# Side-chain swaps in a minibinder against an Arachnia WXG100 protein

The starting design is a 92-residue minibinder whose two helices lie along a WXG100 family type VII secretion target from Arachnia, possibly one domain of the full protein. Nothing here was measured in an experiment: the structures and binding effects are all computational predictions.

Target sequence: MSSNSYSAGAGAILAGADASATARNEVQSSISAVDSSAQAVRGGWESPASRAMLETVARWRESAEGVNNELNNFEANLRSTQTDYNAAEDEHQSTFQSISSRMG

Starting design: DEEEEEEEEEKEKLKKALIKALKKEIKAMKKQEKASEELKKAIEEVKEEIEEEGGDEELIEKLEEAEEGVDKNYDTIKEVREVMEKILKELQ

This is the structural model for those sequences.
């Protein structure tokens, strides 16, 4: 049961990386759509409410860009973590085999 | 033996790094969900204001497109955050 938890963790690494890439694309699309619509309002409607909305769009966009930056780093870290894990195992195995062969 | 112990230590480091990354991402996603809720309310206020003043249908349609974009963003972030929280719970 404990081994299954760690195996689920390994599967979770790959699922997390794939989900991060998908989410990043969808979030970027939403930022573009909201920005386009907000620009139309900026040119067409001037009021205290529209200025407050445009300030809220700016904060929303900054937060969404932050999510995408973190998703990009998260995906890279997950994929690098998997690669580092595999490289470490291969390195230990290769070194041990080389030493064993030389001794005899 | 020593080789197996080193592999277990490396796996534990990787698990801890994953937990840390998940927590950081979940925090950013919760912040974005709240920002989406606030933006949707702000959009609705402007839409109501325009409707009350005789309605510029083109601007109202643009605001509805913005609401749709915010809703899609919110739904996407929530779904991913819930998956990440489930994974985090299983790792802890």
């Amino acid at each position: 049961m404990s081994s299954n938890s760690y195996s689920a963790g390994a599967g979770a690494i790959l699922a997390g990386a794939d989900a991060s890439a998908t989410a990043r694309n969808e979030v970027q699309s939403s930022i573009s759509a909201v920005d386009s619509s907000a620009q139309a309002v900026r040119g067409g409607w001037e009021s205290p409410a529209s200025r407050a909305m445009l300030e809220t769009v700016a904060r929303w966009r900054e937060s969404a860009e932050g999510v995408n930056n973190e998703l990009n780093n998260f995906e890279a870290n997950l994929r690098s973590t998997q690669t580092d894990y595999n490289a470490a195992e291969d390195e230990h195995q290769s070194t041990f085999q080389s030493i064993s062969s030389r001794m005899g | 033996d020593e080789e197996e112990e080193e592999e277990e230590e490396e796996k534990e480091k990787l698990k801890k790094a994953l937990i840390k990354a998940l927590k950081k991402e979940i925090k950013a996603m919760k912040k974005q969900e709240k920002a989406s809720e606030e933006l949707k309310k702000a959009i609705e206020e402007v839409k109501e204001e325009i409707e009350e003043e005789g309605g510029d249908e083109e601007l109202i349609e643009k605001l509805e497109e913005a609401e749709e974009g915010v809703d899609k963003n919110y739904d996407t972030i929530k779904e991913v955050r819930e998956v990440m929280e489930k994974i985090l719970k299983e790792l802890q």

The binder's first helix runs past target Phe74, Val67, Trp60 and Met53 to a loop bearing Trp45. Its second helix returns along target Val41, Ser30 and Ala23 to Ala12. Each candidate is made from the current lead, initially this design, and compared with it. Swapped residues always belong to the binder.

## Leu22 to Ile, Glu38 to Asp, Glu90 to Ser

Leu22 rests on target Phe74, Glu38 grazes target Thr56, and Glu90 has no lasting contact. The modelled interaction is essentially unchanged, so the starting design stays. Ile22 and Asp38 keep the same partners, probably because both swaps preserve the side chain's chemistry.

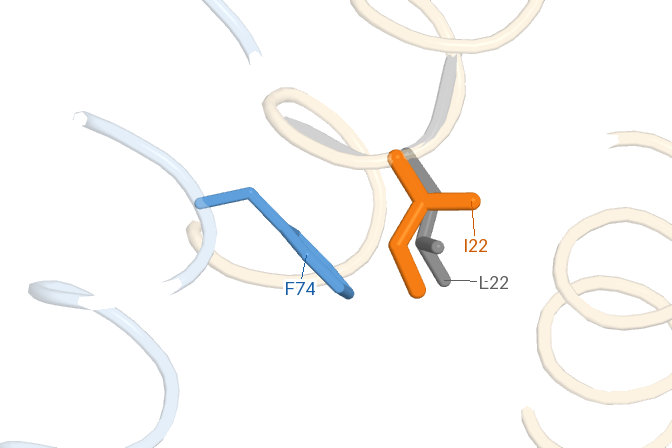
Leu22 to Ile beside target Phe74, with the old side chain in gray, the new one in orange and the target in blue. In every panel, a dashed line is a polar contact in that particular model; some don't hold up in repeat predictions, and the text doesn't count them.

## Glu7 to Thr, Glu25 to Ser, Leu39 to Glu

Glu7 lies near the like-charged target Glu89. Glu25 meets target Glu70 and Leu71, while Leu39 sits against target Thr56, Val57 and Trp60. The candidate is inferior by the score. Glu39 keeps those neighbours and adds a backbone hydrogen bond, but binder Leu18 and Ala21 leave target Phe74. Placing a charge in a largely nonpolar patch may cost more than removing the two repulsions gains.

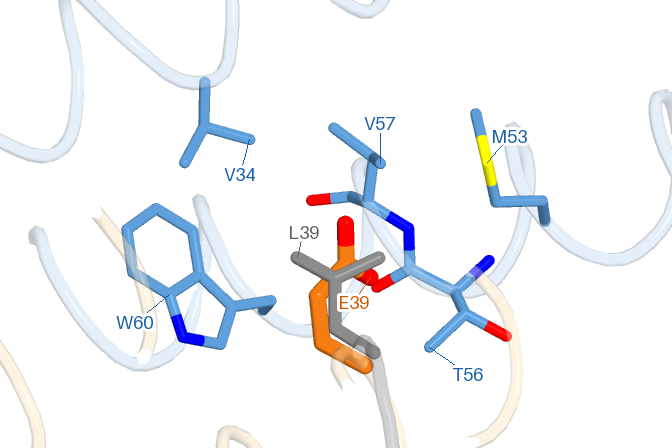
Leu39 to Glu among target Met53, Thr56, Val57 and Trp60.

## Glu10 to Lys, Glu49 to Leu, Val70 to Pro

Glu49 lies on target Trp45 and hydrogen-bonds to it and to target Ser47. Glu10 brushes target Ala88, and Val70 brushes target Val34 and Trp60. The modelled interaction gets weaker. Leu49 still covers the tryptophan but cannot make the hydrogen bonds, and Pro70 may strain the second helix.

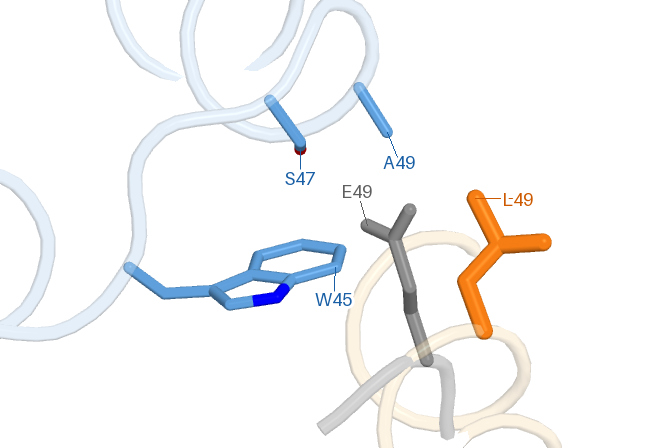
Glu49 to Leu near target Trp45, Ser47 and Ala49.

## Glu6 to His, Ala35 to Ile, Ile87 to Val

Ala35 touches target Trp60 and Ile87 touches target Ala12, while Glu6 is clear of the interface. These swaps are predicted to stabilize the complex, and the candidate becomes the current lead. Ile35 and Val87 keep their partners. Binder Glu38 gains a salt bridge to target Arg59, and binder Val70 settles on target Val34. Isoleucine plausibly covers more of the tryptophan than alanine can, though no swap is tested alone.

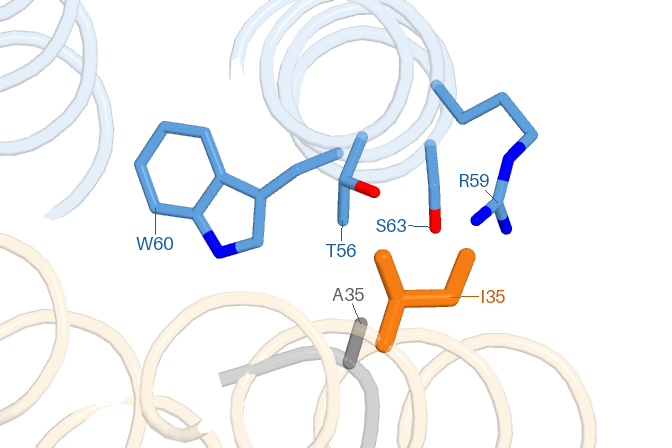
Ala35 to Ile beside target Thr56, Arg59, Trp60 and Ser63.

## Ser36 to Glu, Val70 to Met

Ser36 hydrogen-bonds to target Trp60, and Val70 leans on target Val34. Here the modelled interaction gets much weaker. Glu36 touches the ring without the bond, Met70 stays on the valine, and binder Asn73 loses its hold on target Ser30 and Trp60. Two longer side chains may crowd this region.

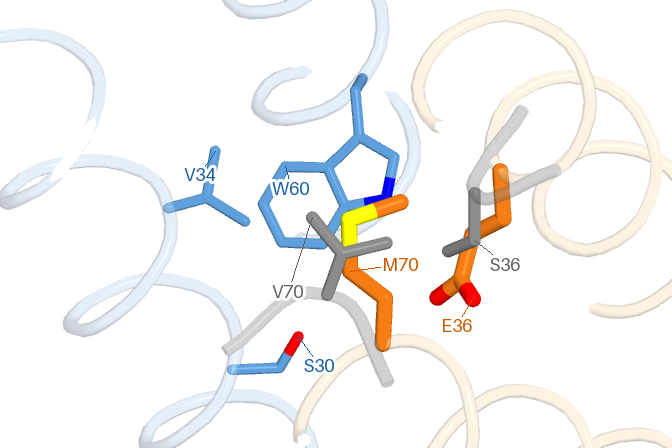
Val70 to Met and Ser36 to Glu around target Ser30, Val34 and Trp60.

## Glu25 to Val, Ala66 to Phe

Glu25 presses against target Glu70, acid against acid, and Ala66 hardly reaches target Val34 and Ser37. Superior by the score, this candidate takes over as the current lead, keeping the earlier swaps at 6, 35 and 87. Val25 contacts target Glu70, Leu71 and Phe74, while Phe66 spans target Val34, Ser37 and Met53. Relief of the repulsion and the filling of a gap could both contribute.

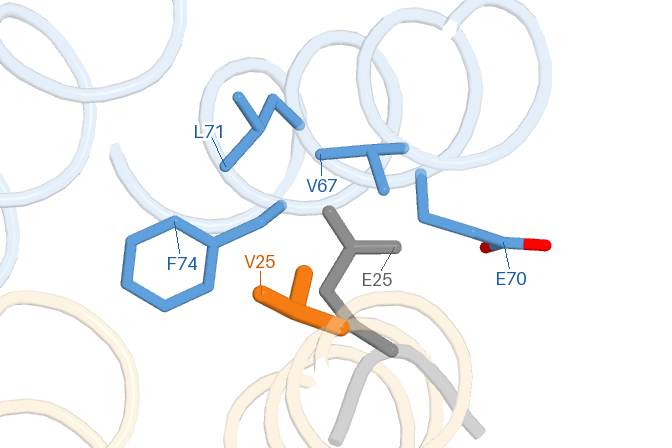
Glu25 to Val among target Val67, Glu70, Leu71 and Phe74.

## Lys11 to Leu, Leu14 to Lys, Gln32 to Asn

Lys11 has no regular partner, and Leu14 rests on target Ser80. Gln32 lies across target Trp60, Ser63, Ala64 and Val67, hydrogen-bonding to Ser63 and the Ala64 backbone. The candidate is level by the score and is not adopted. The shorter Asn32 reaches only target Ser63, a loss perhaps offset by a new hydrogen bond from Lys14 to the target Ser80 backbone.

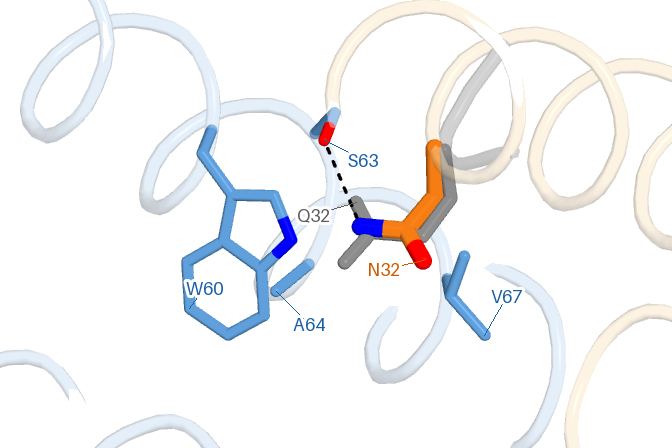
Gln32 to Asn with target Trp60, Ser63, Ala64 and Val67.

## Leu14 to Lys, Gln32 to Asn

The same two swaps, beside target Ser80 and Ser63 respectively, now come with Lys11 intact. Predicted stability again holds steady and the current lead stays, so the swap at 11 seems to matter little. Asn32 keeps just its Ser63 hydrogen bond, while Lys14 bonds to target Ser80 and forms a salt bridge with target Asp84, which may compensate.

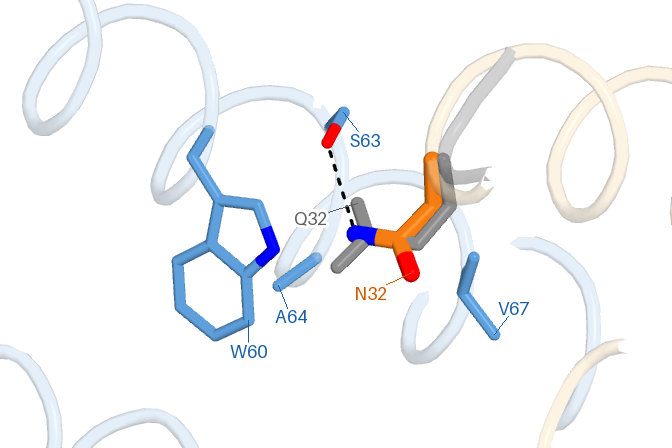
Gln32 to Asn near target Trp60, Ser63, Ala64 and Val67.

## Asn73 to His, Thr76 to Ser

Asn73 hydrogen-bonds to target Glu26 and Ser30 and touches target Trp60, while Thr76 also meets Glu26. The modelled interaction barely changes, and neither swap is kept. His73 bonds to the same partners and adds target Val27, Ser76 stays on Glu26, and binder Lys72 loses its salt bridge to that acid. This polar patch seems to tolerate similar polar replacements.

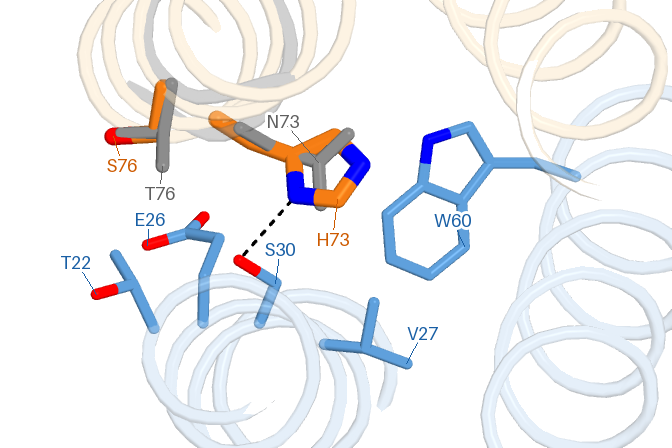
Asn73 to His and Thr76 to Ser near target Glu26, Val27, Ser30 and Trp60.

## Gln32 to Arg, Leu59 to Phe

Gln32 holds the target's stretch from Trp60 to Val67, and Leu59 nestles against target Val41, Gly44 and Trp45. The pair is predicted to destabilize the complex. Both new residues keep these neighbours, although Arg32 bonds to the target backbone at Trp60 instead of Ala64. Added bulk or a partly buried charge could be responsible.

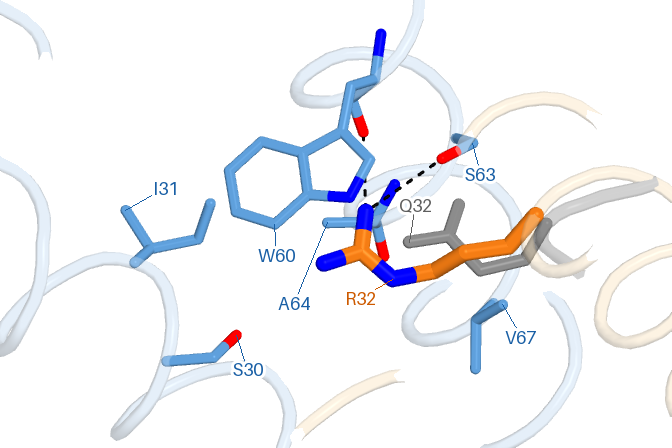
Gln32 to Arg among target Ser30, Trp60, Ser63, Ala64 and Val67.

## Glu38 to Gln, Leu39 to Met

Glu38 pairs with target Arg59, and Leu39 covers target Thr56, Val57 and Trp60. By the score, this candidate is far inferior. Gln38 makes a hydrogen bond in place of the salt bridge, and Met39 extends to target Met53. Losing the charge pair is a plausible cause, but the flexible methionine may also fit less snugly.

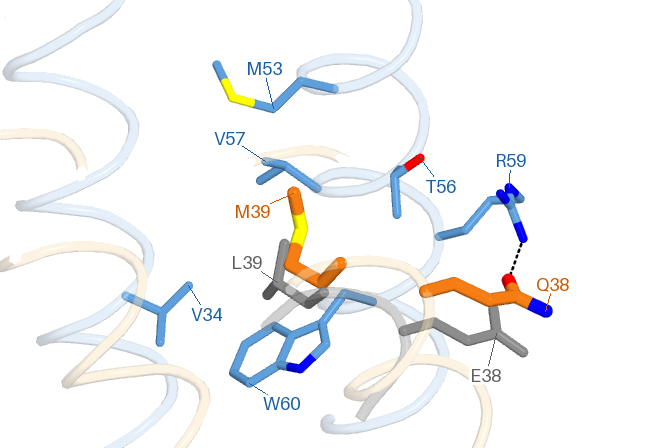
Leu39 to Met and Glu38 to Gln beside target Met53, Thr56, Val57, Arg59 and Trp60.

## Gln32 to Asn, Phe66 to Leu

Gln32 bonds to target Ser63 and Ala64, while Phe66 lies on target Val34, Ser37 and Met53. A weaker modelled interaction results. Asn32 falls short of target Val67, and Leu66 meets the same residues as the ring with less surface. Asn32 was tolerated alongside Lys14, so either the smaller leucine or the lack of that lysine may explain the drop.

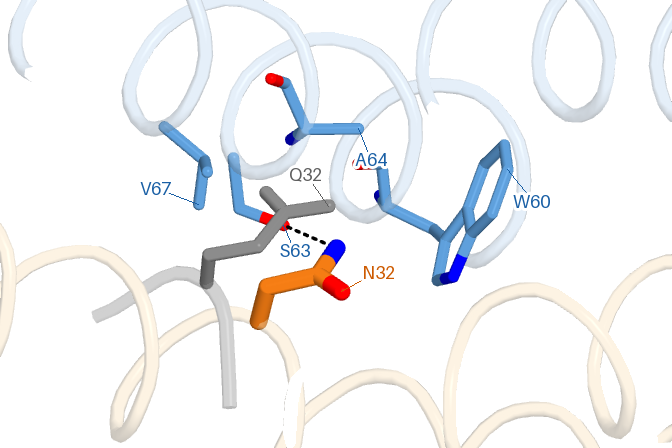
Gln32 to Asn facing target Trp60, Ser63, Ala64 and Val67.

## Leu22 to Tyr, Ile43 to Met

Leu22 contacts target Phe74, and Ile43 contacts target Met53. The candidate comes out inferior by the score. Both contacts survive, and Tyr22 adds hydrogen bonds to the target backbone at Ala12 and Gly16. However, binder Leu18 leaves target Phe74 and Asn77, suggesting that the larger ring disturbs the packing next door.

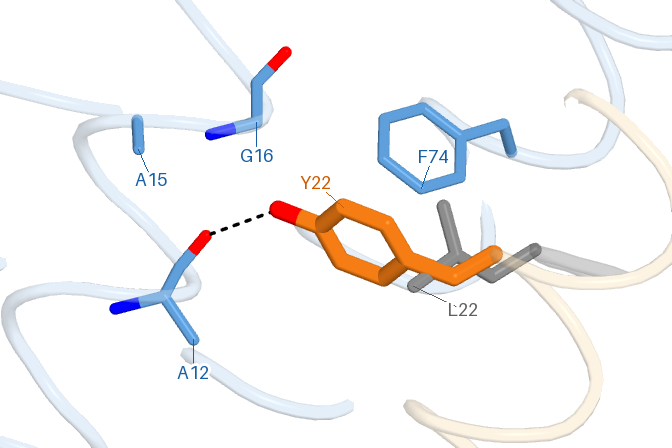
Leu22 to Tyr among target Ala12, Ala15, Gly16 and Phe74.

## Met29 to Lys, Gly69 to Lys, Ile77 to Met

Met29 rests on target Val67. Gly69 skims target Glu26, and Ile77 skims target Ala23 and Val27. The swaps are predicted to destabilize the complex, and the binder shifts position. Lys69 meets target Ala33 and Val34, and Met77 meets target Val27, Ala64 and Val67, but Lys29 scarcely reaches Val67 and binder Leu22 leaves target Phe74. The new contacts seem to come at the expense of the original fit.

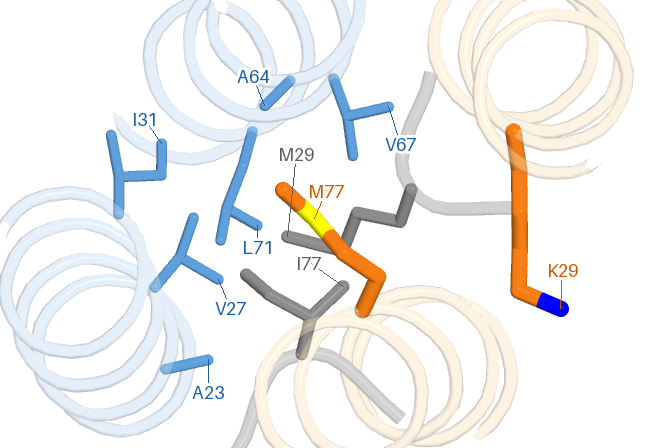
Ile77 to Met and Met29 to Lys near target Val27, Ala64, Val67 and Leu71.

## Glu49 to Pro, Ile50 to Val

Both old residues lie against target Trp45, and Glu49 hydrogen-bonds to it and to target Ser47. The modelled interaction weakens sharply. Neither new residue holds a contact, and binder Glu53 also comes off the tryptophan. Proline cannot make the glutamate's bonds and probably distorts the helix, while valine has less reach.

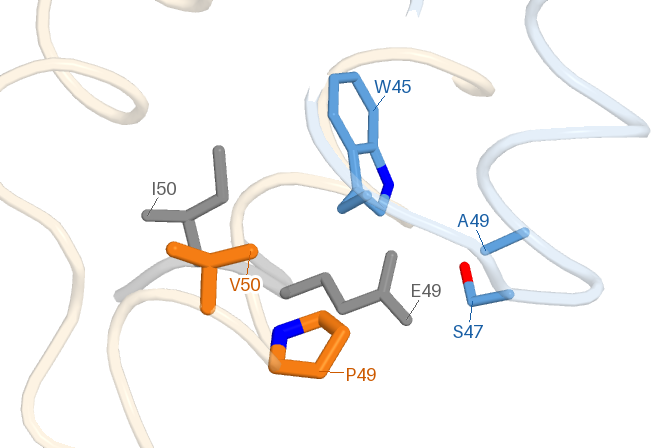
Glu49 to Pro and Ile50 to Val by target Trp45, Ser47 and Ala49.

## Gln32 to Asn, Glu53 to Lys, Glu79 to Ala

Gln32 spans target Trp60 to Val67, Glu53 leans on target Trp45, and Glu79 has no lasting contact. Together the swaps are predicted to destabilize the complex. Lys53 still touches the tryptophan, but Asn32 retains only target Ser63 and Ala64. Its shorter reach, again without Lys14, is a possible cause, as is the charge reversal at 53.

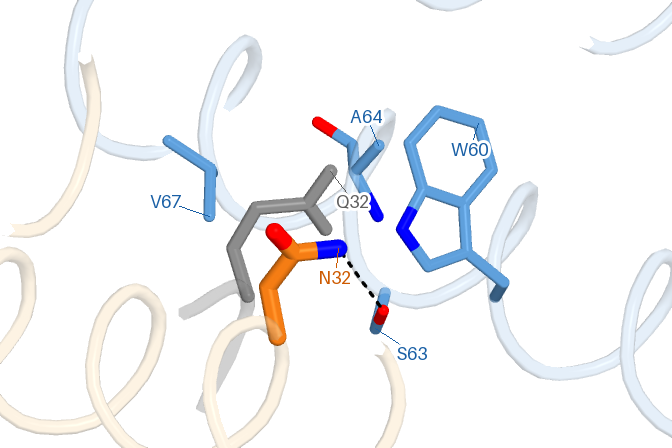
Gln32 to Asn alongside target Trp60, Ser63, Ala64 and Val67.

## Gln32 to Arg, Glu79 to Gln

Of the old residues, only Gln32 engages the target, around Ser63. This candidate is inferior by the score. Arg32 keeps the same neighbours and adds a hydrogen bond to target Ser30, while Gln79 stays out of contact. As both arginine candidates fall behind, its long, charged side chain probably suits this uncharged site poorly.

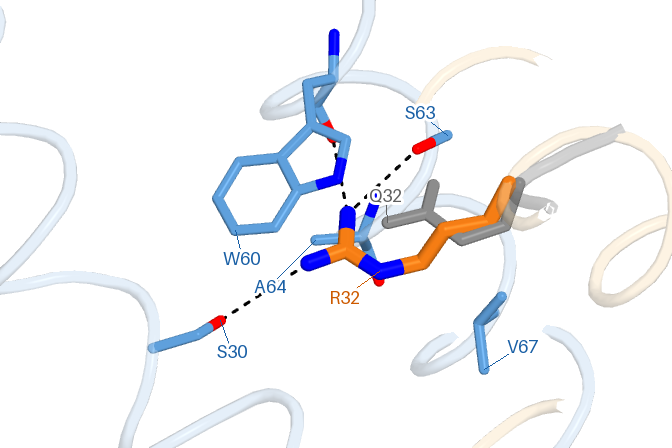
Gln32 to Arg with target Ser30, Trp60, Ser63, Ala64 and Val67.

## Glu49 to Lys, Phe66 to Tyr, Met84 to Ser

Glu49 holds target Trp45 and Ser47, Phe66 covers target Val34, Ser37 and Met53, and Met84 lies on target Ala19, Ser20 and Phe74. The swaps are predicted to destabilize the complex severely. No reliable binding arrangement emerges, so new contacts cannot be assigned. A reversed charge, a possibly buried hydroxyl and a shrunken nonpolar side chain could each play a part.

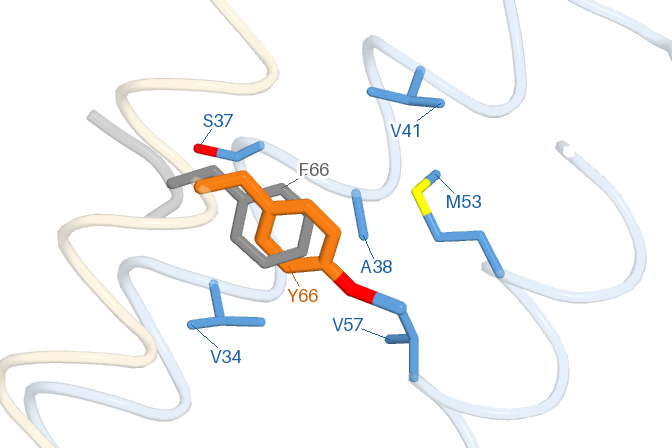
Phe66 to Tyr with target Val34, Ser37, Val41 and Met53.

## Leu22 to Val, Glu38 to Met, Ile43 to Val

Leu22 touches target Phe74, Glu38 pairs with target Arg59, and Ile43 touches target Met53. The modelled interaction gets far weaker. The valines keep their partners, but Met38 only grazes the arginine and binder Val25 loses target Phe74. As with Gln38, the missing salt bridge is a likely contributor, here alongside two smaller nonpolar side chains.

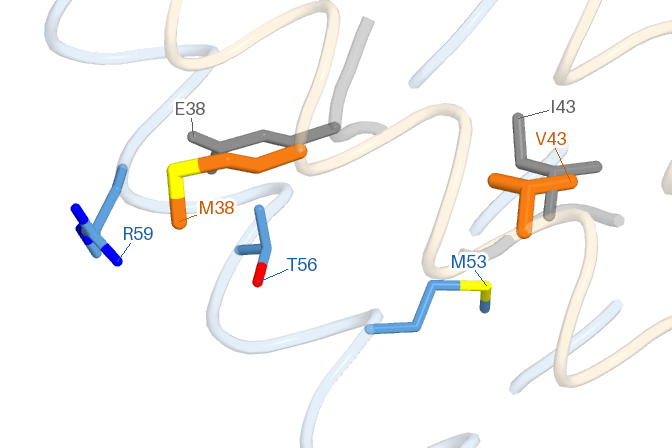
Glu38 to Met and Ile43 to Val near target Met53, Thr56 and Arg59.

## The final design

The best design overall carries Glu6 to His, Glu25 to Val, Ala35 to Ile, Ala66 to Phe and Ile87 to Val. It is superior to the start by the score, and its interface is predicted with confidence.

Final sequence: DEEEEHEEEEKEKLKKALIKALKKVIKAMKKQEKISEELKKAIEEVKEEIEEEGGDEELIEKLEEFEEGVDKNYDTIKEVREVMEKVLKELQ

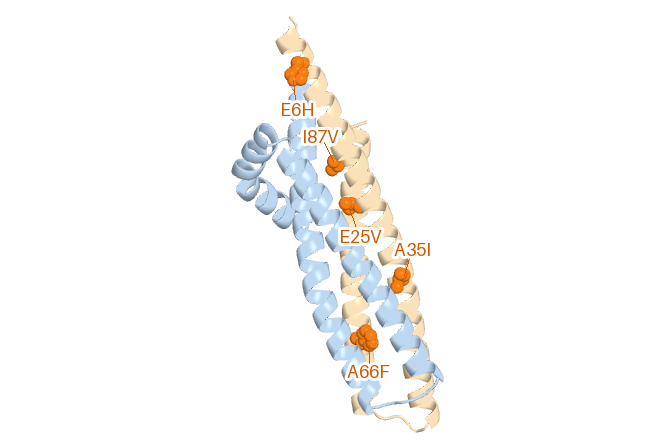
The whole final complex, with the target in pale blue, the binder in pale orange and the changed side chains as orange spheres.

## What this target wants from a binder

Swaps were always tested in groups, so preferences at single positions are inferences. The predictions favor nonpolar side chains along most of the interface: binder Leu18, Leu22, Val25 and Met84 around target Phe74, Ile35 and Leu39 on target Trp60, Ile43 and Phe66 on target Met53, and Ile50 and Leu59 on target Trp45.

They also favor a few well-placed polar groups. Binder Glu38 pairs with target Arg59, Glu49 bonds to target Trp45 and Ser47, Ser36 to target Trp60, and Gln32 to target Ser63 and Ala64. Asparagine or histidine at binder position 73 suits target Glu26 and Ser30.

The predictions argue against an acid facing target Glu70, charge at binder positions 32 and 39, removing the acids at 38 and 49, proline within the helices, and a marked size change at 22. Extra contacts alone are a poor guide, since several candidates gain them while their modelled interaction gets weaker.